Redesigning a minibinder against a Terasakiella transcriptional regulator

The target is a transcriptional regulator from the bacterium Terasakiella, and the sequence used here may be only one domain of it. The binder is an 80-residue minibinder built mostly of helices. The structures and the binding changes described on this page all come from computation; nobody has measured them.

Target sequence: MAQIERMRPPSHPGEALKAMVIDPRNIQVSELADAIEMSRKTVSQILNGKARMTPTTASKIARALNISPTPWVNMQTALDVYEAEQELRQWKPGKVWPEENTTA
Starting binder sequence: QNGYSPEEYEELLLGDEELISMMKSKGLSDEDIKRVIRLMGKVASRDKTPEEAQAFAHVVVKRYPTFKSMEAALEKKLAQ

The predicted pose of the binder on its target:
């Protein structure tokens, strides 16, 4: 089988950030939303896994929390790819280029 | 478990230049960095995807100011 089999889908970065950083530091969603100039509803949806964490949003949150945005952007990318692969389970390209050989 | 082995996580985290730079800025020696990353790899191999392992590592290094505090936090996780 060419597809990677996973025990569970990749975590949503908002949920992971909430669990690993937001909640342990007792940061309120309203405080974070005010700090990054986004609505409380939008921030809540992201932290509860209901909306994508875009790179711009990840960067705003990371600056406010004095952390790196990179692991969280990577987590969203992994989730995006996983969801795309689920959509494409029955799809095949019209052509597949063979792997190039290395010659001396 | 569908993740990496502890050694594969070590390789992943050693390649995270931002993570390494943070540990150096906190005064960890190269030896201490390798020890912390080995512990992180063991924790990650139990229940984390590669992406979660990187996020977890950044959280640990950011939260704990010293090698000893990072080591203690990671040992506590391993004991659970």
């Amino acid at each position: 089988m060419a597809q990677i089999e996973r025990m569970r889908p990749p975590s949503h970065p908002g949920e992971a950030l909430k669990a690993m950083v937001i909640d342990p530091r007792n940061i309120q969603v309203s405080e974070l939303a005010d700090a990054i100039e986004m609505s409380r509803k939008t921030v809540s949806q992201i932290l509860n896994g209901k909306a994508r964490m875009t790179p711009t949003t990840a960067s705003k949150i990371a600056r406010a929390l004095n952390i790196s945005p990179t692991p969280w952007v990577n987590m969203q990318t992994a989730l995006d790819v996983y969801e795309a692969e689920q959509e494409l389970r029955q799809w095949k390209p019209g052509k597949v280029w063979p792997e190039e050989n290395t010659t001396a | 478990q569908n993740g990496y082995s502890p050694e594969e996580y070590e390789e992943l985290l050693l390649g995270d230049e931002e993570l390494i730079s943070m540990m150096k800025s906190k005064g960890l020696s190269d030896e201490d960095i390798k020890r912390v990353i080995r512990l992180m790899g063991k924790v990650a191999s139990r229940d984390k995807t590669p992406e979660e392992a990187q996020a977890f590592a950044h959280v640990v290094v950011k939260r704990y100011p010293t090698f000893k505090s990072m080591e203690a936090a990671l040992e506590k996780k391993l004991a659970q």

In its modelled pose, the starting design places one helix, its fourth, at the centre of the interface. Glu51 on this helix packs against the target's Met75 and Ala78. Glu52 forms a salt bridge with the target's Arg8 and also hydrogen-bonds to and packs on Ser11. Further along, Ala55 rests on the target's Trp72, His58 on Pro71 and Val59 on Met20, while Lys62 packs on Asn66 and hydrogen-bonds to its backbone. Away from this helix, the binder's Glu18, on helix 2, hydrogen-bonds to the target's Ser68 and Thr70. Asp47, in the loop before helix 4, uses its own backbone to hydrogen-bond to Arg8, and Asn2, near the start of the chain, packs on Arg6 and Met7. The surface being gripped is therefore mixed: a flexible-looking, arginine-bearing stretch at the start of the target, and a more greasy patch around Met20, Pro71, Trp72 and Met75.

Each step below changes one residue in the best design so far. A mutation is carried forward only if it improves the predicted binding.

Step 1 is serine 69 to glutamate, on the binder's helix 5. Predicted binding is about the same, so the best design so far stays as it is. Neither the serine nor the glutamate makes a steady contact with the target. The new negative charge probably has little effect because it sits away from the interface.

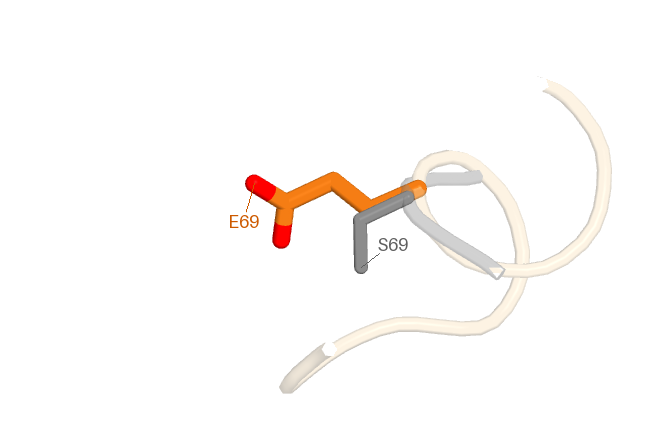
Serine 69 to glutamate, with the old side chain in gray and the new one in orange; target residues would be blue, but none is close enough to be drawn. Only one of the repeated predictions is pictured each time, with dashes for its possible hydrogen bonds; the text follows the consensus of the predictions, so the two can differ.

Step 2 is asparagine 2 to histidine, in the loop at the start of the binder. It leaves predicted binding essentially unchanged and is not carried forward. Asn2 packs on the target's Arg6 and Met7, whereas His2 holds no steady contact. Losing that packing at so little cost suggests that it contributes little to the starting interface.

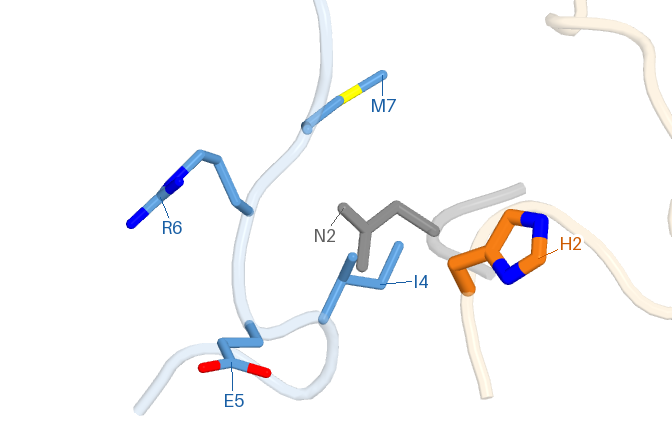
Asparagine 2 to histidine, shown with the target's Ile4, Glu5, Arg6 and Met7.

Step 3 is glutamate 52 to lysine, on helix 4. Predicted binding is far weaker, and Glu52 is kept. The glutamate pairs with the target's Arg8 in a salt bridge and also bonds to and packs on Ser11. For the lysine variant, the model finds no placement it can trust, so its contacts can't be read. A likely reason for the loss is charge: lysine is positive, like Arg8, and can't replace the salt bridge.

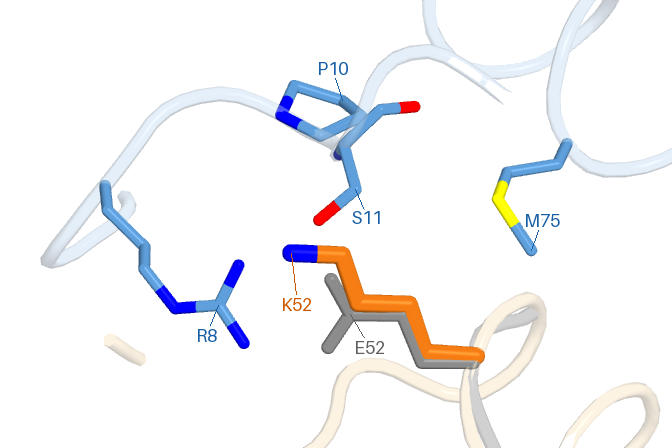
Glutamate 52 to lysine, with the variant laid onto the earlier design's pose, beside the target's Arg8, Pro10, Ser11 and Met75.

Step 4 is valine 59 to tyrosine, also on helix 4. The result is much weaker predicted binding, and the valine stays. Val59 packs on the target's Met20. With tyrosine there, the computed complex has no dependable pose, so there are no new contacts to compare. Tyrosine is much larger than valine, and the space beside Met20 may not accommodate it.

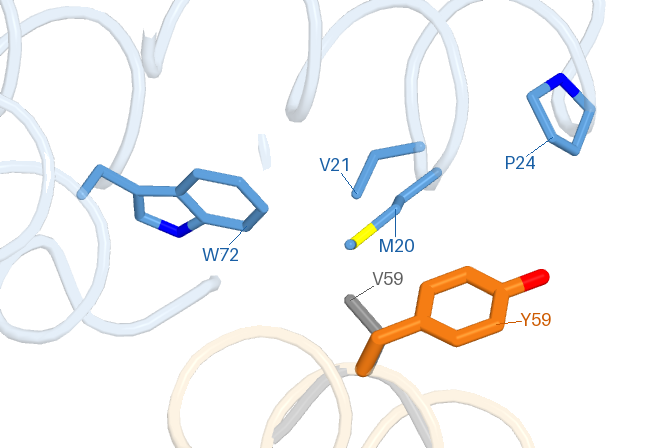
Valine 59 to tyrosine, with the variant laid onto the earlier design's pose, near the target's Met20, Val21, Pro24 and Trp72.

Step 5 returns to position 52, this time with glutamate 52 to glutamine. Predicted binding again drops a long way, and the mutation is not kept. Glutamine is close to glutamate in size and still polar, but it has no negative charge. As with lysine, the model can't place the variant reliably. Taken together, the two variants suggest that the negative charge facing Arg8 matters here, and that polarity alone is not enough.

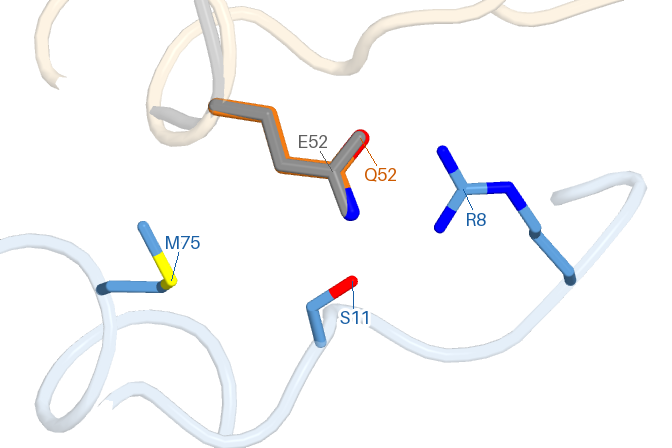
Glutamate 52 to glutamine, with the variant laid onto the earlier design's pose, alongside the target's Arg8, Ser11 and Met75.

Step 6 is leucine 39 to arginine, on helix 3. Predicted binding hardly moves, and the best design so far is unchanged. Neither side chain has a steady contact with the target. Even a swap from greasy to positively charged seems to matter little for binding at this distance from the interface.

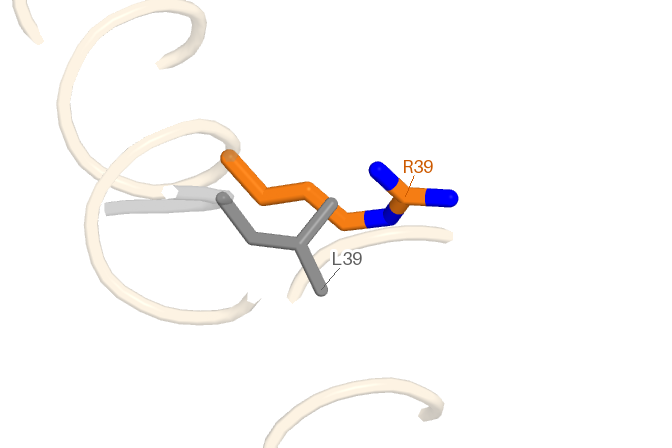
Leucine 39 to arginine; no target residue is close enough to be drawn.

Step 7 is histidine 58 to tyrosine, on helix 4. Predicted binding is stronger, so Tyr58 is carried forward in the new best design. The histidine packs on the target's Pro71 alone, while the tyrosine packs on both Ser68 and Pro71. Nearby, the binder's Gln54 now packs on Pro71 and hydrogen-bonds to Asn74. The larger aromatic ring probably helps by covering more of this surface, though the contacts gained by Gln54 may contribute too.

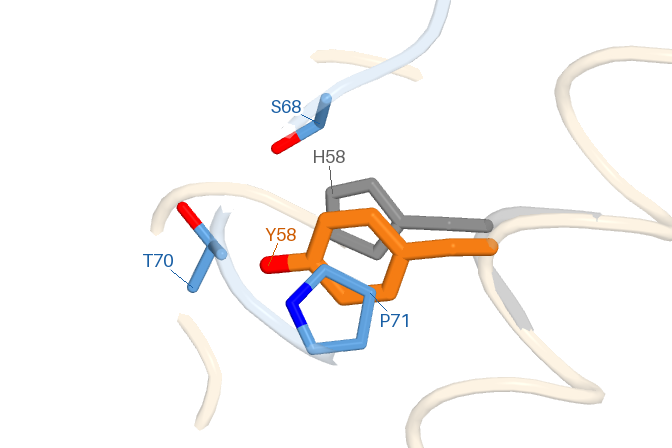
Histidine 58 to tyrosine, shown with the target's Ser68, Thr70 and Pro71.

Step 8 is glutamate 51 to leucine, on helix 4. Predicted binding is far weaker, and the glutamate remains. In the best design so far, Glu51 forms a salt bridge with the target's Arg6 and packs on Met75 and Ala78. Leu51 packs on Asn74 and Met75, and other binder residues shift: Glu52 gains packing on Met75, Ala55 on Pro71 and Phe56 on Met20, while Gln54 loses its packing on Pro71. Those extra greasy contacts don't make up the difference, perhaps because leucine has no charge to offer Arg6.

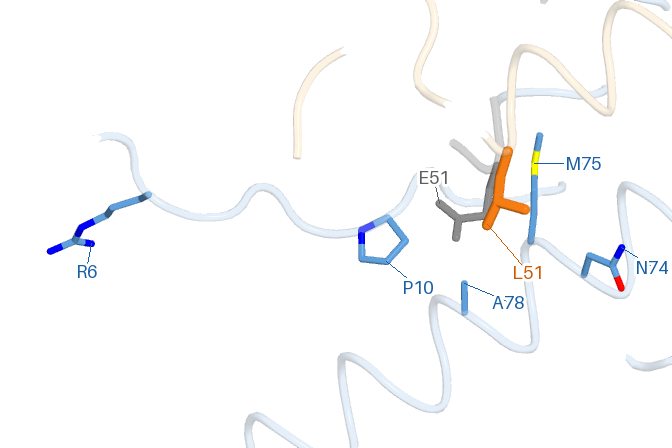
Glutamate 51 to leucine, beside the target's Arg6, Pro10, Asn74, Met75 and Ala78.

Step 9 is glutamate 51 to arginine. This mutation also makes predicted binding much weaker, and it is dropped. It replaces a negative side chain with a positive one, and the model gives no trustworthy pose for the variant. Repulsion from the target's Arg6 is a plausible cause, since like charges repel, but without a reliable pose the contacts can't confirm it.

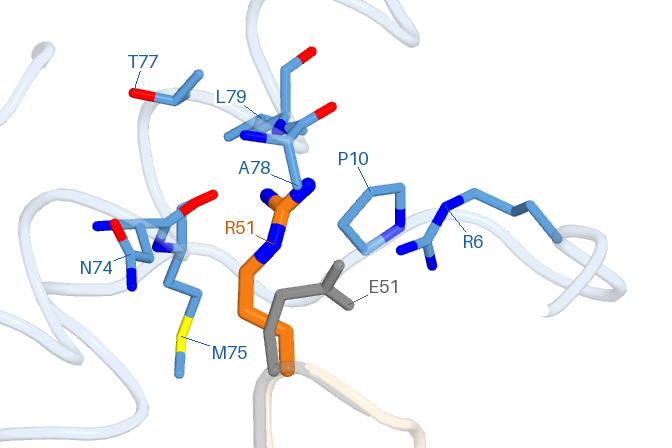
Glutamate 51 to arginine, with the variant laid onto the earlier design's pose, near the target's Arg6, Pro10, Asn74, Met75, Thr77, Ala78 and Leu79.

Step 10 is lysine 62 to glutamate, towards the end of helix 4. Predicted binding is far stronger, and Glu62 joins Tyr58 in the best design so far. The lysine packs on the target's Asn66 and Ile67 and hydrogen-bonds to the backbone of Asn66. The glutamate keeps the packing on Ile67 and hydrogen-bonds to the backbone of Ser68 instead. The binder's Phe56 also gains packing on Met20. One backbone hydrogen bond has replaced another, so these contacts don't clearly explain so large a gain.

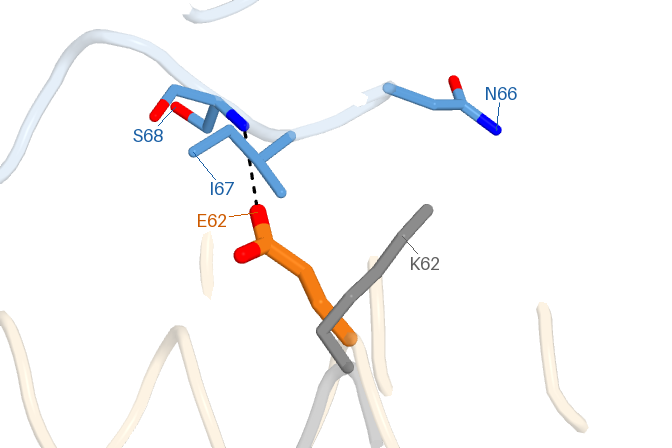
Lysine 62 to glutamate, shown with the target's Asn66, Ile67 and Ser68.

Step 11 is glycine 3 to serine, in the binder's first loop. Predicted binding stays level, and the glycine is retained. Neither residue has a steady contact with the target, so the small polar side chain added here appears to have nothing to engage.

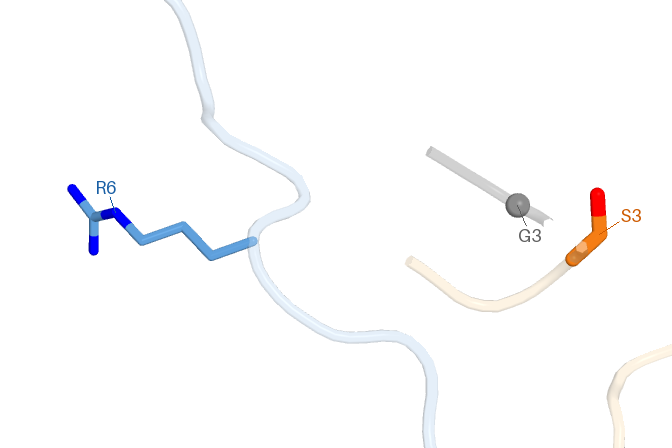
Glycine 3 to serine, with the target's Arg6 drawn nearby.

Step 12 is glutamine 1 to methionine, at the very start of the binder. There is no real change in predicted binding, and Gln1 stays. The glutamine has no steady contact, and the methionine makes only a slight, glancing one with the target's Met7. So faint a contact would not be expected to add much.

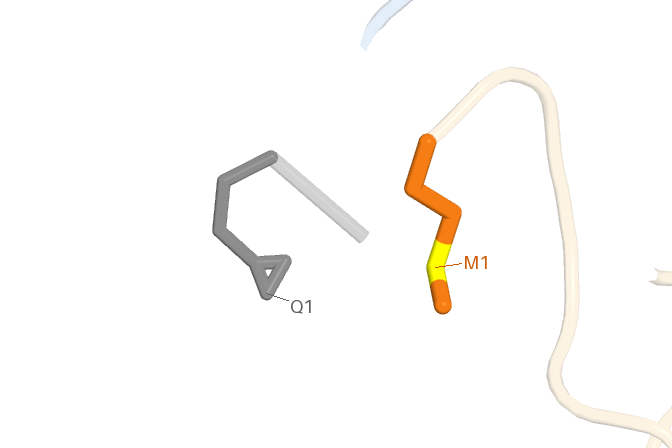
Glutamine 1 to methionine, with the old binder laid onto the new pose; no target residue is close enough to be drawn.

Step 13 is alanine 55 to isoleucine, in the middle of helix 4. Predicted binding becomes far weaker, and the alanine is kept. Ala55 packs on the target's Met20 and Trp72. The isoleucine variant has no pose the model is sure of. Isoleucine is greasy like alanine but bulkier, so a shortage of room is the likeliest explanation.

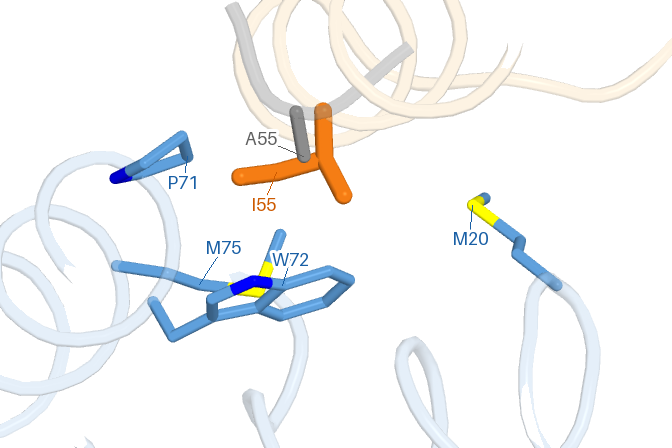
Alanine 55 to isoleucine, beside the target's Met20, Pro71, Trp72 and Met75.

Step 14 is glutamate 51 to lysine. Predicted binding is much weaker once more, and the mutation is not carried forward. In the current best design, Glu51 packs on the target's Met75 and Ala78, and its salt bridge with Arg6 does not appear in this pose. The lysine variant can't be placed with confidence. Leucine, arginine and lysine all lack the glutamate's negative charge, which may be what this position needs near the arginine-bearing start of the target.

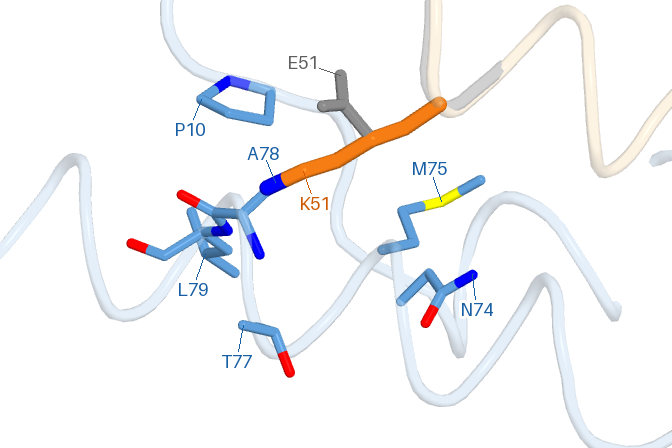
Glutamate 51 to lysine, with the variant laid onto the earlier design's pose, near the target's Pro10, Asn74, Met75, Thr77, Ala78 and Leu79.

Step 15 is glutamate 18 to serine, on helix 2. It leaves predicted binding far weaker, and Glu18 stays. The glutamate hydrogen-bonds to the target's Ser68 and Thr70, while the serine has no steady contact. Serine is shorter and probably can't reach them. Elsewhere, Gln54 loses its packing on Pro71 and Phe56 its packing on Met20, so the damage is not limited to position 18.

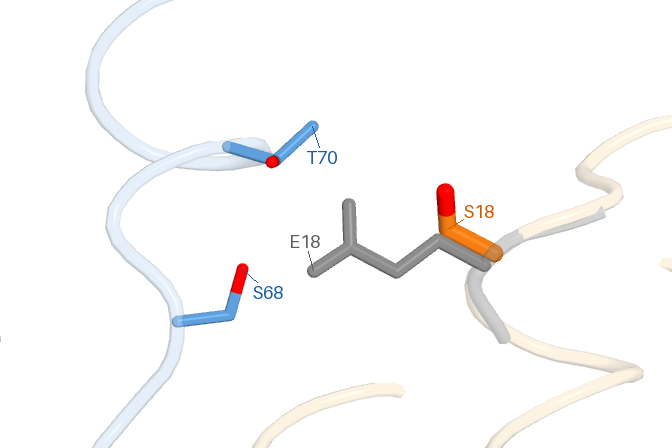
Glutamate 18 to serine, shown with the target's Ser68 and Thr70.

Step 16 is valine 59 to tryptophan. Predicted binding falls sharply, and the valine is kept. Val59 packs on the target's Met20 and Trp72. Trp59 still packs on Met20 and adds a hydrogen bond to its backbone, but it loses Trp72, and both Ala55 and Phe56 lose their packing on Met20. As with tyrosine at this position, the side chain is probably too large, here displacing neighbours that share the same patch.

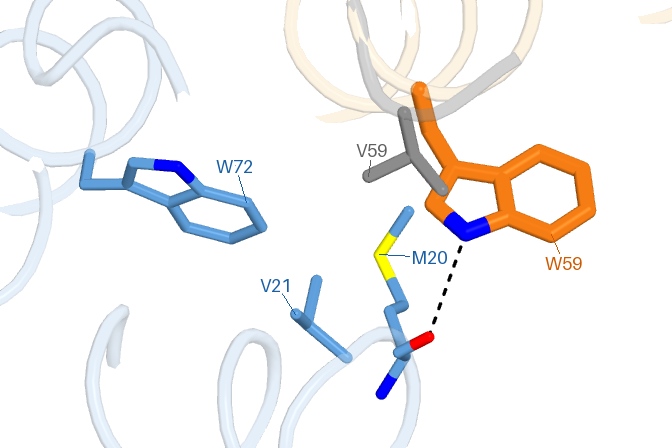
Valine 59 to tryptophan, beside the target's Met20, Val21 and Trp72.

Step 17 is threonine 49 to tyrosine, in the loop just before helix 4. Predicted binding is stronger, and Tyr49 is carried forward with Tyr58 and Glu62. The threonine only grazes the target's Arg8. The tyrosine packs on Ile4, Arg6, Arg8 and Pro10, and hydrogen-bonds to the backbone of Met7 and Arg8. The binder's Glu52 also gains a hydrogen bond to the backbone of Ser11, and Arg63 gains one to the backbone of Met20, while Ala55 loses its packing on Met20. The likely benefit is that a large aromatic side chain with a polar group can cover this loop and bond to it as well.

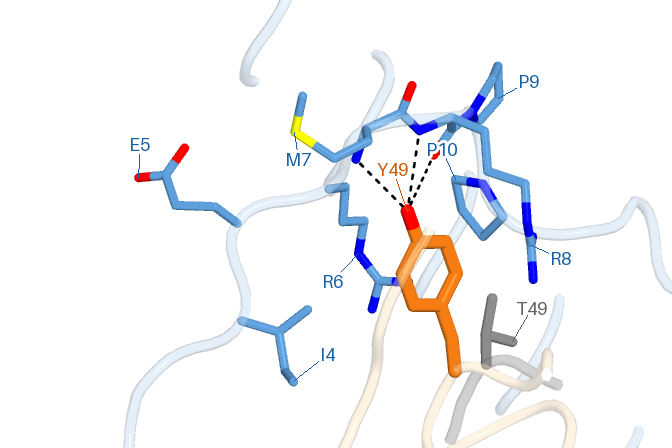
Threonine 49 to tyrosine, with the target's Ile4, Glu5, Arg6, Met7, Arg8, Pro9 and Pro10.

Step 18 is glutamine 1 to tyrosine. Predicted binding is about where it was, and Gln1 remains. The tyrosine brushes the target's Met7 but forms no firm contact, much as methionine does at this position. Size alone seems to gain little at this end of the chain.

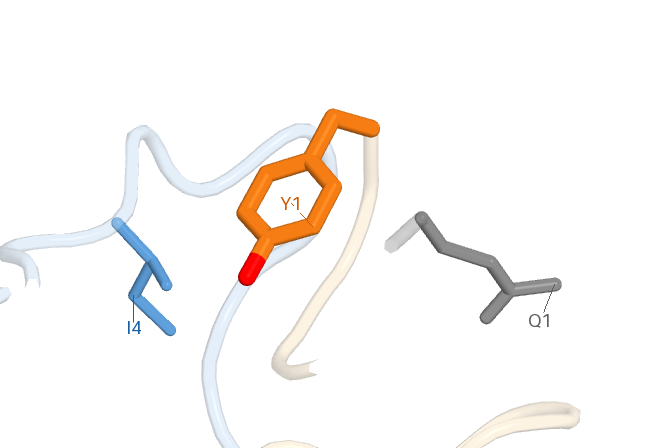
Glutamine 1 to tyrosine, with the old binder laid onto the new pose, near the target's Ile4.

The best design overall is the one from step 17. It differs from the starting design by three mutations: histidine 58 to tyrosine, lysine 62 to glutamate and threonine 49 to tyrosine. Its predicted binding is far stronger than that of the starting design, and the model is confident of its interface.

Final binder sequence: QNGYSPEEYEELLLGDEELISMMKSKGLSDEDIKRVIRLMGKVASRDKYPEEAQAFAYVVVERYPTFKSMEAALEKKLAQ

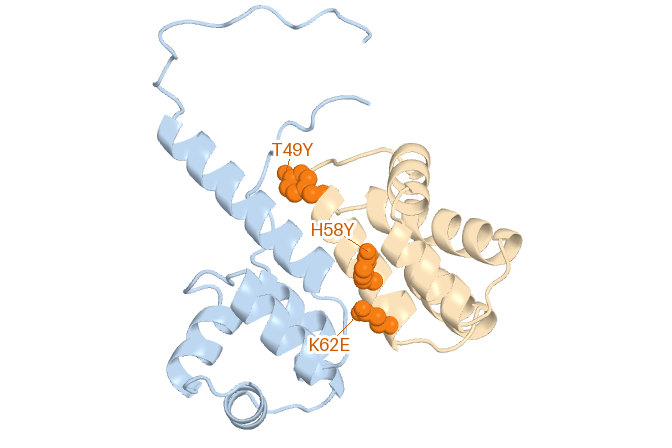
The whole final complex, with the target in pale blue, the binder in pale orange and the side chains that differ from the start shown as orange spheres.

Taken together, the predictions favor a binder that lays one helix across the greasy patch of this target and meets the target's arginine-bearing first residues with negative charge and a large aromatic side chain. Helix 4 carries most of the interface. At position 52 they favor glutamate, which faces the target's Arg8 and Ser11; neither lysine nor the similarly sized glutamine is an adequate substitute. Position 51 also favors glutamate over leucine, arginine or lysine, although its salt bridge with Arg6 appears in some poses and not in others. On helix 2, glutamate 18 is worth keeping for its hydrogen bonds to Ser68 and Thr70, with the caution that serine is the only replacement tried.

Where the helix lies close to Met20 and Trp72, the predictions favor small greasy side chains: alanine at 55 and valine at 59. Isoleucine at 55, and tyrosine or tryptophan at 59, are best avoided. Aromatic size does suit two other places: position 58, where tyrosine covers Ser68 and Pro71, and position 49, where it covers the loop from Ile4 to Pro10. The same kind of side chain can therefore help or harm, depending on the room around it. At position 62, glutamate is strongly preferred to lysine, but the reason remains unclear.

Changes at positions 1, 2, 3, 39 and 69 have little predicted effect, and none of the replacements tried there makes a firm contact with the target. For further design, the predictions favor keeping the glutamates and the small greasy residues of the central helix, and looking for gains at neighbouring positions with open target surface still within reach.